The target is the FixH family protein from Methylobacterium.

Target sequence: MGTGVALASSFSRGSSDPYAFELVEREVKQGYGTTILVRLVDERTGKVVPDAVLFISRIDMSPHGMAAMTAPLELQADTMPGYYRFETDLSMEGAWALTLAAKIPGHPNPIQRRLVLQAVP

Starting nanobody, numbered sequentially along the chain: QVQLQESGGGLVQPGGSLRLSCAASGDTFSIYAMGWYRQAPGHQRELVAVKANERNSAYTESVKGRFTISRDNARKMVYLQMNSLKPEDTAVYYCNAEIVDFGDPDDPLPDYWGQGTQVTVSS

Predicted structure:
């Protein structure tokens, strides 16, 4: 399959699984060294999922049509299980899309989610 | 396009060991995470072990302490060392690779699967 082509039976189709990434704060400071904190939750129980392996993280300005405007994301090692702390450099105010994908032990498929956060002064 | 081929399955007695291998070929430079899933007859497929980097691995609870995933990026191989095997480990084991491709951010990320290798734990 080529670049950008969705595969049949993709895990993003039929999103009946109970897992969601949640932004702890939906507004973050525009600028260098900004922290983004995300948690992975089982929506059936409200509990964090402590042992998922995050394998994709990307942030870009695709909500403003500027998908090539990306920023570095550095996952920090000092987070609690089920929480993911990133340091980033958000050069522009506005909406940024955060794309995260993880494998969850015991679950049949990887999960992928897209979150939108706001960079504010 | 990535192709995955598993090997190393077989019949083994309880308490025994097997080492599964998965060879990746094709356009493999974008492989980000590799994992092993298993599916027993009548059961849903489940992730057994995943390895993204030296420190970023996880295991399903029932195999912790018995199974070890490792990867050799130079040879494009992933391995699953299975020790202290139990009858409940009987399943077809599938190698899986996730590929990073951000062409359209709304599209699902592509992933690839091997054909599977049977592991049977039985006296």
């Amino acid at each position: 399959m080529g670049t950008g082509v969705a595969l049949a039976s993709s895990f993003s189709r039929g999103s009946s699984d109970p897992y969601a990434f949640e932004l702890v704060e939906r507004e973050v400071k525009q600028g260098y060294g900004t922290t983004i904190l995300v948690r992975l939750v089982d929506e059936r129980t409200g509990k964090v999922v402590p042992d998922a392996v995050l394998f994709i993280s990307r942030i870009d300005m695709s909500p403003h049509g500027m998908a090539a405007m990306t920023a570095p994301l550095e996952l920090q090692a000092d987070t609690m299980p089920g929480y993911y702390r990133f340091e980033t450099d958000l050069s522009m105010e506005g909406a940024w899309a955060l794309t995260l994908a993880a494998k969850i032990p015991g679950h049949p498929n990887p999960i992928q989610r897209r979150l939108v956060l706001q960079a504010v002064p | 396009q990535v192709q995955l081929q598993e090997s190393g399955g077989g019949l083994v007695q309880p308490g025994g060991s097997l080492r599964l291998s998965c060879a990746a070929s094709g356009d493999t430079f974008s492989i980000y995470a590799m994992g092993w899933y298993r599916q027993a007859p009548g059961h849903q497929r489940e992730l057994v072990a995943v390895k993204a980097n030296e420190r970023n691995s996880a295991y399903t609870e029932s195999v912790k302490g018995r199974f070890t995933i490792s990867r050799d990026n130079a040879r494009k191989m992933v391995y699953l060392q299975m020790n202290s095997l139990k009858p409940e480990d009987t399943a077809v084991y599938y190698c899986n690779a996730e590929i990073v491709d951000f062409g359209d951010p709304d599209d699902p990320l592509p992933d690839y699967w091997g054909q599977g290798t049977q592991v049977t734990v039985s006296s």

All structures and outcomes here come from a structure prediction model and its scoring of the interface, and none has been confirmed by experiment.

Round 1 changes E to F at position 98 in CDR3, and the design ranks worse. The glutamate lies against target F55, K103 and P110, whereas the phenylalanine variant cannot be placed reliably on the target. A bulky nonpolar ring may be a poor neighbor for the lysine's charged tip. The starting design remains the current lead.

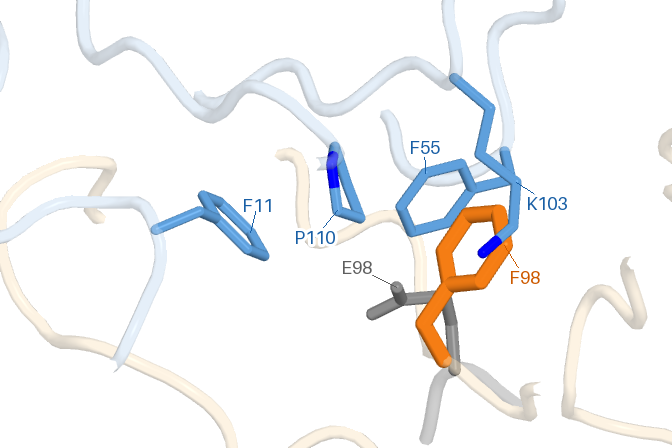
E to F at position 98 near target F55, K103 and P110, with the variant laid onto the earlier pose, the old side chain gray, the new one orange and target residues blue. Here and below, any dashes link polar atoms that lie close in one sampled model; the text follows the consensus of the predictions, so the two can differ.

Round 2 substitutes D to A at position 107 in CDR3. Predicted binding is stronger, and this becomes the current lead. Both residues only graze target Q112, so the contacts do not explain the gain. Shedding a charge with no evident partner may help.

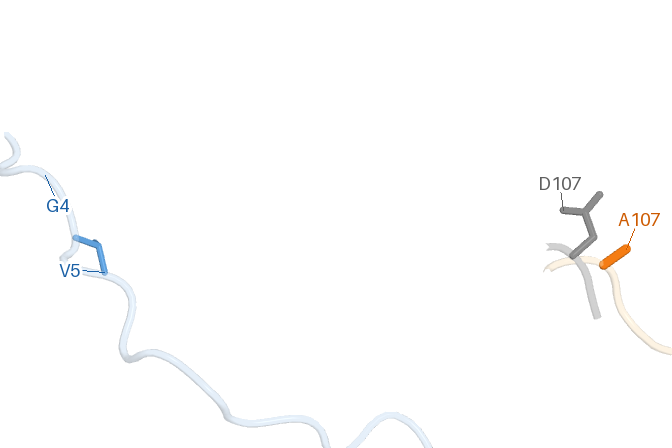
D to A at position 107, with target G4 and V5.

Round 3 pairs N to R at position 56 in CDR2 with I to T at position 99 in CDR3. The pair is superior by the score and is carried forward. The asparagine hardly reaches target V53, while the longer arginine rests against target L75. Position 99 gives up its faint contact with target F55 and I56. Elsewhere, binder Y32 meets target I56, and binder A52 gains a contact with target F55 as binder V100 loses one. Neither substitution can be credited alone.

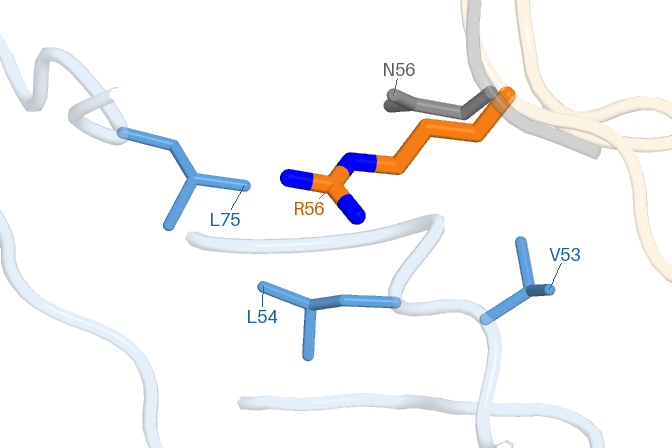
N to R at position 56, with target V53, L54 and L75.

In round 4, L to Y at position 109 in CDR3 leaves predicted binding about the same, so leucine stays. The leucine touches target F55 and Q112. In a shifted pose, the tyrosine trades F55 for target I56, T99 and A101 and adds a backbone hydrogen bond to Q112. The site appears to accept a larger residue without rewarding it.

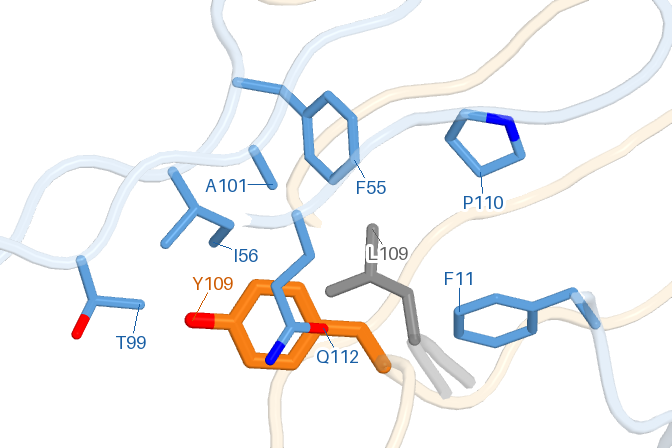
L to Y at position 109, with target F55, I56, T99, A101 and Q112.

Round 5 makes the substitution E to Q at position 98, and computed binding goes up, giving a new lead. Glutamine keeps the contacts with target F55 and K103 but replaces a salt bridge to the lysine with a hydrogen bond. A neutral amide may be cheaper to bury beside an aromatic ring. The pose also moves, however: binder A58 and K64 engage target D51 and binder V100 regains target F55, while binder Y32, A33 and Y37 lose contacts.

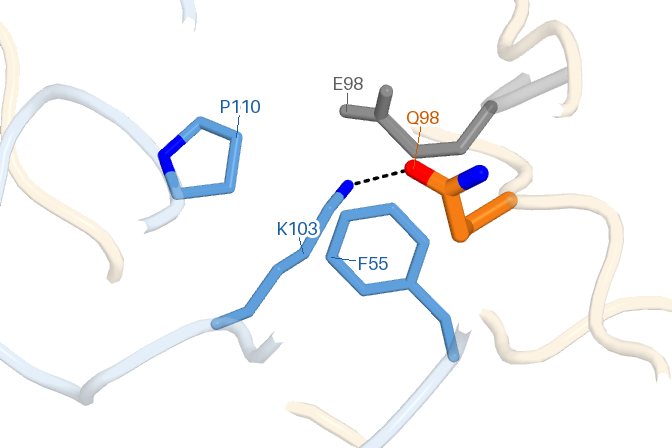
E to Q at position 98, with target F55, K103 and P110.

Round 6 tries T to P at position 99, which ranks about level and is not kept. Either residue merely brushes target F55. As the pose shifts, binder P105 reaches target R58, T99 and Q112, but binder Q98 loses its hydrogen bond to target K103, and binder F102 and G103 lose contacts too. These changes may roughly cancel.

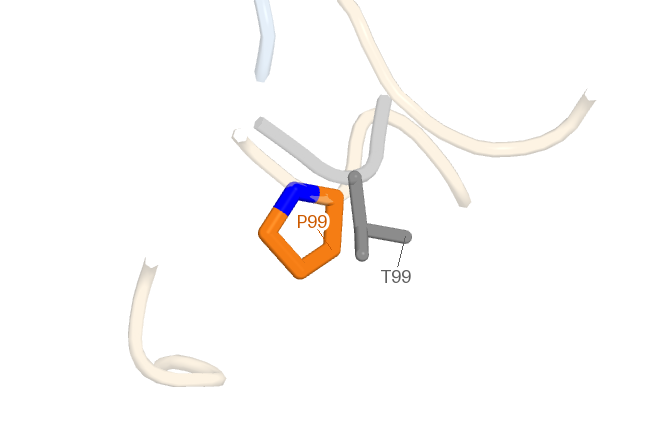
T to P at position 99, with no target residue close enough to draw.

Round 7 combines A to Y at position 58 in CDR2 with D to E at position 101 and D to N at position 106 in CDR3. The result ranks far worse and is dropped. Beforehand, the alanine sits against target D51 and the two aspartates only skim the target. Afterward, the model finds no dependable binding arrangement. Crowding by the tyrosine is plausible, but no variant isolates it.

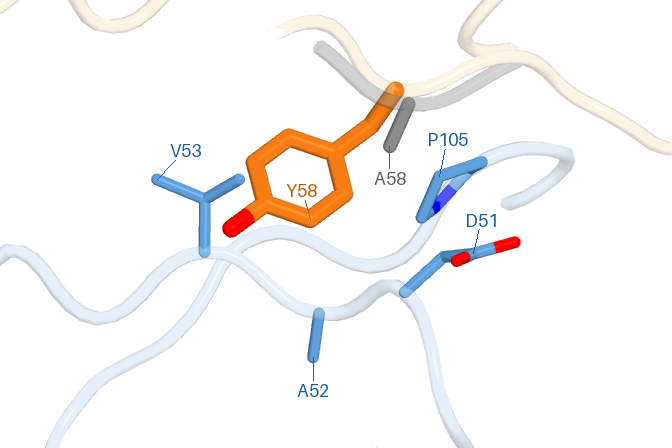
A to Y at position 58 near target D51, A52, V53 and P105, with the variant laid onto the earlier pose.

Round 8 makes three CDR3 substitutions: Q to F at position 98, P to E at position 105 and P to D at position 108. Predicted binding is weaker, so the lead stands. Phenylalanine still touches target F55 and K103 but cannot hydrogen bond to the lysine, and binder N96 loses its bond to it as well. Neither new acid finds a firm partner, and binder E61 comes close to the like-charged target D51. The loss echoes round 1, though the cause may be shared.

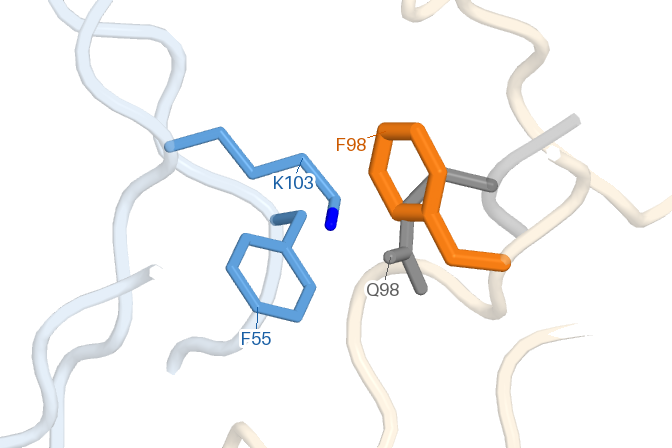
Q to F at position 98, with target F55 and K103.

With A to T at position 52 in CDR2, round 9 ranks better and takes over as the current lead. The alanine just skirts target V53, whereas threonine settles against target F55, probably helped by its extra bulk. The pose adjusts so that binder Y32, Y37 and R45 meet target I56, P108 and N109, respectively. The contacts of binder A58 and K64 with target D51 disappear, as does that of binder F102 with target L75, so these seem dispensable.

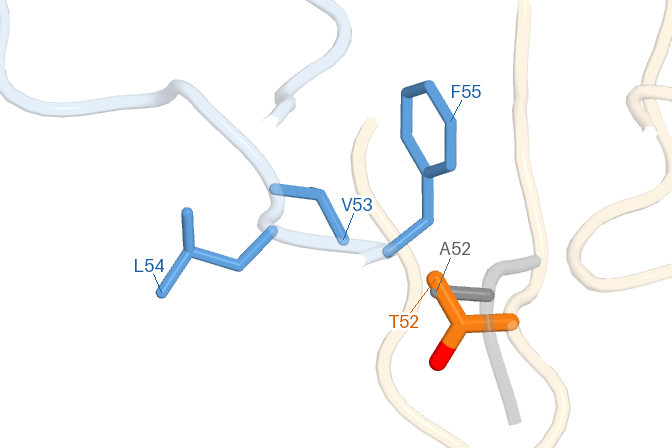
A to T at position 52 near target V53, L54 and F55, with the old binder laid onto the new pose.

Round 10 brings N to R at position 53 in CDR2, plus P to L at position 108 and P to I at position 110 in CDR3. Computed binding goes up, and all three are retained. None holds a steady target contact before or after, so the effect looks indirect. Removing two prolines may let CDR3 settle differently: in the shifted pose, binder D106 makes a backbone hydrogen bond to target Q112 and binder L109 reaches target A101. Binder R45, V50 and A58 each lose a contact.

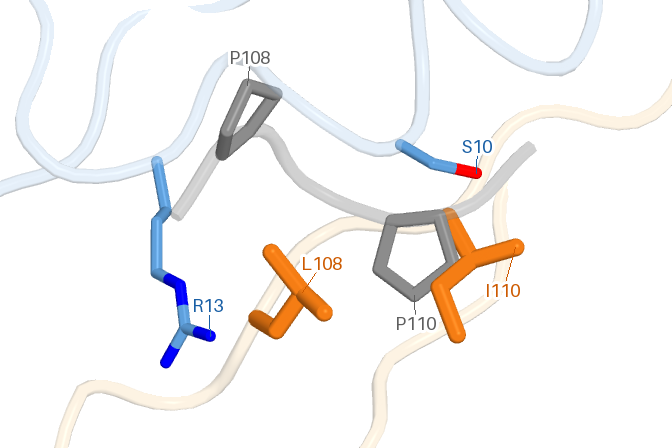
P to L at position 108 and P to I at position 110 near target S10 and R13, with the old binder laid onto the new pose.

In round 11, Q to T at position 98 scores about the same, and glutamine stays. The shorter threonine lies less against target K103, and binder Y37 loses its hydrogen bond to that lysine. Yet threonine still touches target F55 and hydrogen bonds to K103 itself, which may be enough.

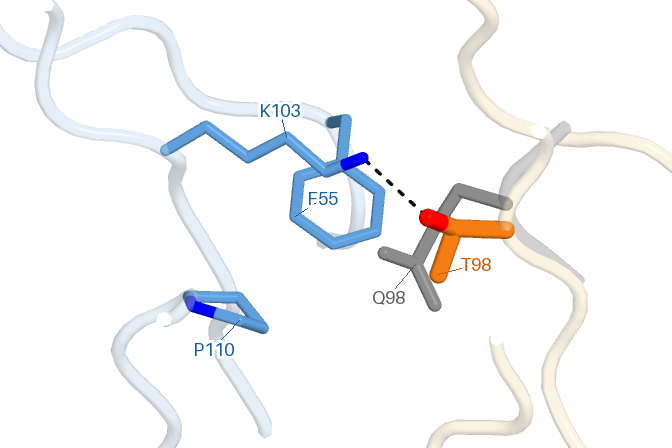
Q to T at position 98, with target F55, K103 and P110.

Round 12 tests Q to L at position 98, which is far inferior by the score and is discarded. Leucine contacts target F55, K103 and now P110, and binder V50 also closes on K103, but the hydrogen bond from position 98 is gone. Taken with the other variants here, this suggests that the lysine needs a polar partner and that nonpolar contact cannot replace it.

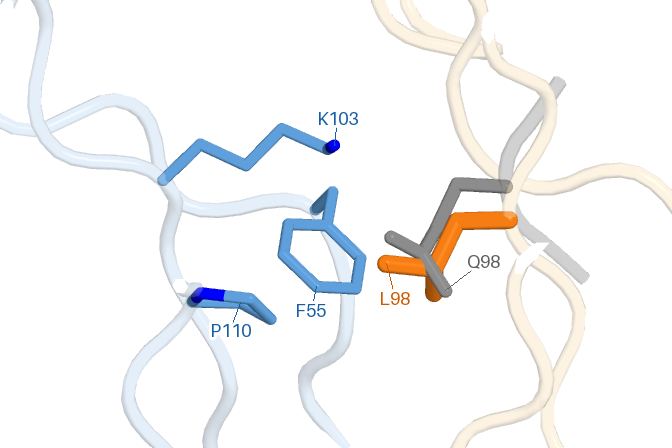
Q to L at position 98, with target F55, K103 and P110.

Round 13, S to T at position 57 in CDR2, leaves computed binding essentially unchanged and is not adopted. Both side chains are at the fringe of target V53, so the added methyl has little to engage.

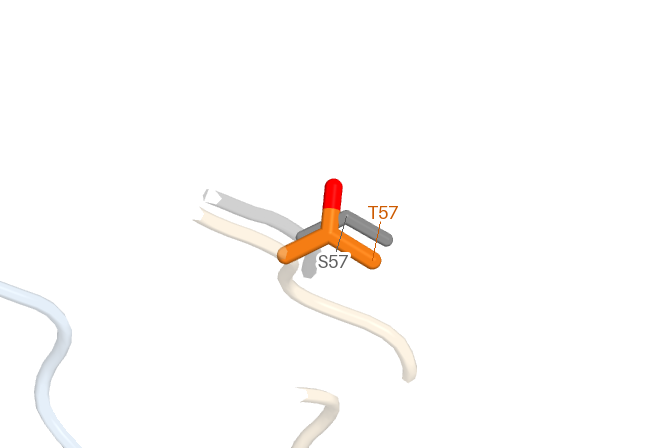
S to T at position 57, with no target residue close enough to draw.

Round 14 joins L to N at position 108 with L to I at position 109, and the design ranks worse, leaving the lead as it is. Asparagine gains only glancing contacts with target F11, R13 and Q112. Isoleucine keeps leucine's contacts with target F55, A101, P110 and Q112 and adds a backbone hydrogen bond to Q112. Binder R45 and V50 regain contacts, while binder R56 loses its hydrogen bond to the backbone of target L54. That loss may matter, but the contacts give no clear explanation.

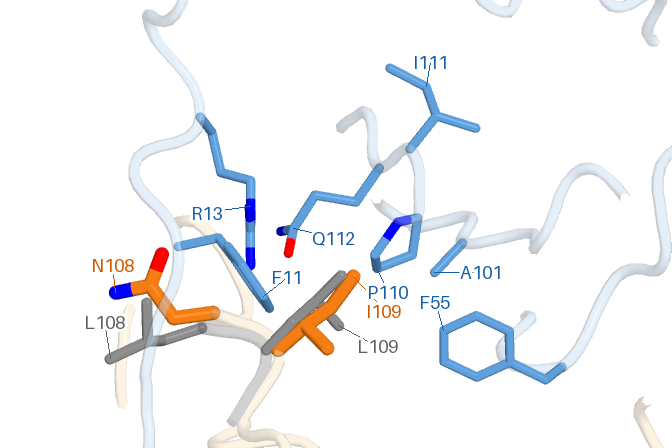
L to I at position 109 and L to N at position 108, with target F11, R13, F55, A101, P110 and Q112.

For round 15, G to S at position 103 in CDR3 makes no real difference to predicted binding, so glycine remains. Neither residue has a lasting target contact. Binder A58 and Y112 newly touch target P105 and A6, respectively, without evident benefit.

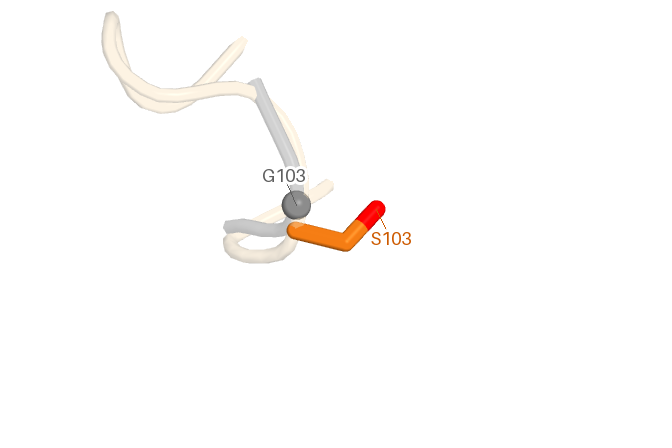
G to S at position 103, with no target residue close enough to draw.

Round 16 combines S to T at position 57 with Q to T at position 98. It ranks about even, as each did alone, and is not kept. Position 57 stays marginal, and T98 preserves the target F55 contact and K103 hydrogen bond. Binder R45 gains a hydrogen bond to target N109, while binder Y37 and D106 lose theirs to target K103 and Q112.

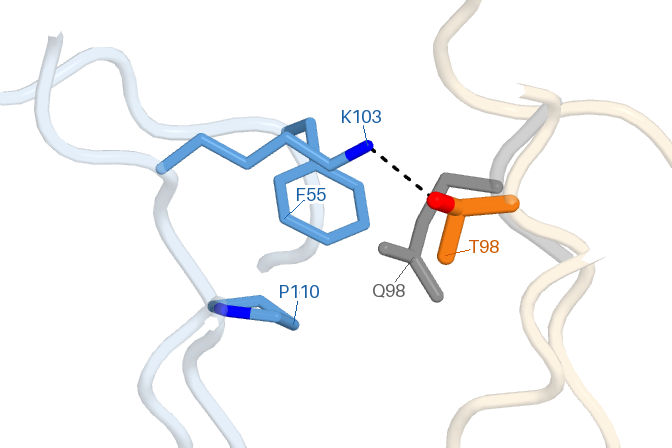
Q to T at position 98, with target F55, K103 and P110.

The best design overall is the lead from round 10, which ranks far better than the start and has a confidently predicted interface. It carries A to T at position 52, N to R at 53, N to R at 56, E to Q at 98, I to T at 99, D to A at 107, P to L at 108 and P to I at 110.

Final sequence: QVQLQESGGGLVQPGGSLRLSCAASGDTFSIYAMGWYRQAPGHQRELVAVKTRERRSAYTESVKGRFTISRDNARKMVYLQMNSLKPEDTAVYYCNAQTVDFGDPDALLIDYWGQGTQVTVSS

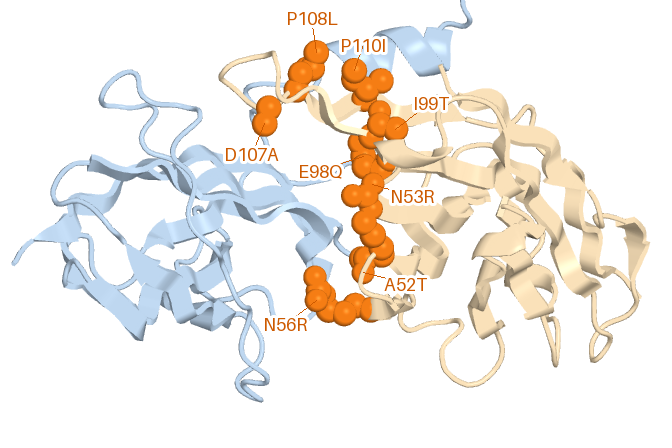
The whole final complex, with the target pale blue, the binder pale orange and side chains that differ from the start as orange spheres.

The predictions favor a binder that covers the nonpolar strand surface at target V53, F55, I56 and A101 while giving target K103 polar partners, here binder Y37, N96 and Q98. Position 98 does best with a neutral hydrogen bonding side chain, glutamine or threonine. Around target F55, threonine is preferred to alanine at binder position 52, and leucine or tyrosine serves at 109. Binder Y32, V100 and F102 cover target I56, and binder R56 bonds to the backbone of target L54. Binder D106 and A107 make backbone hydrogen bonds to target Q112, with alanine favored over aspartate at 107. The framework, untested by substitution, holds the target's P105 to P108 loop, notably through binder L47.

The clearest thing to avoid is leucine or phenylalanine at binder position 98. Tyrosine at 58, acids at 105 and 108, and N108 with I109 are also suspect, though each ranks worse only as part of a combination.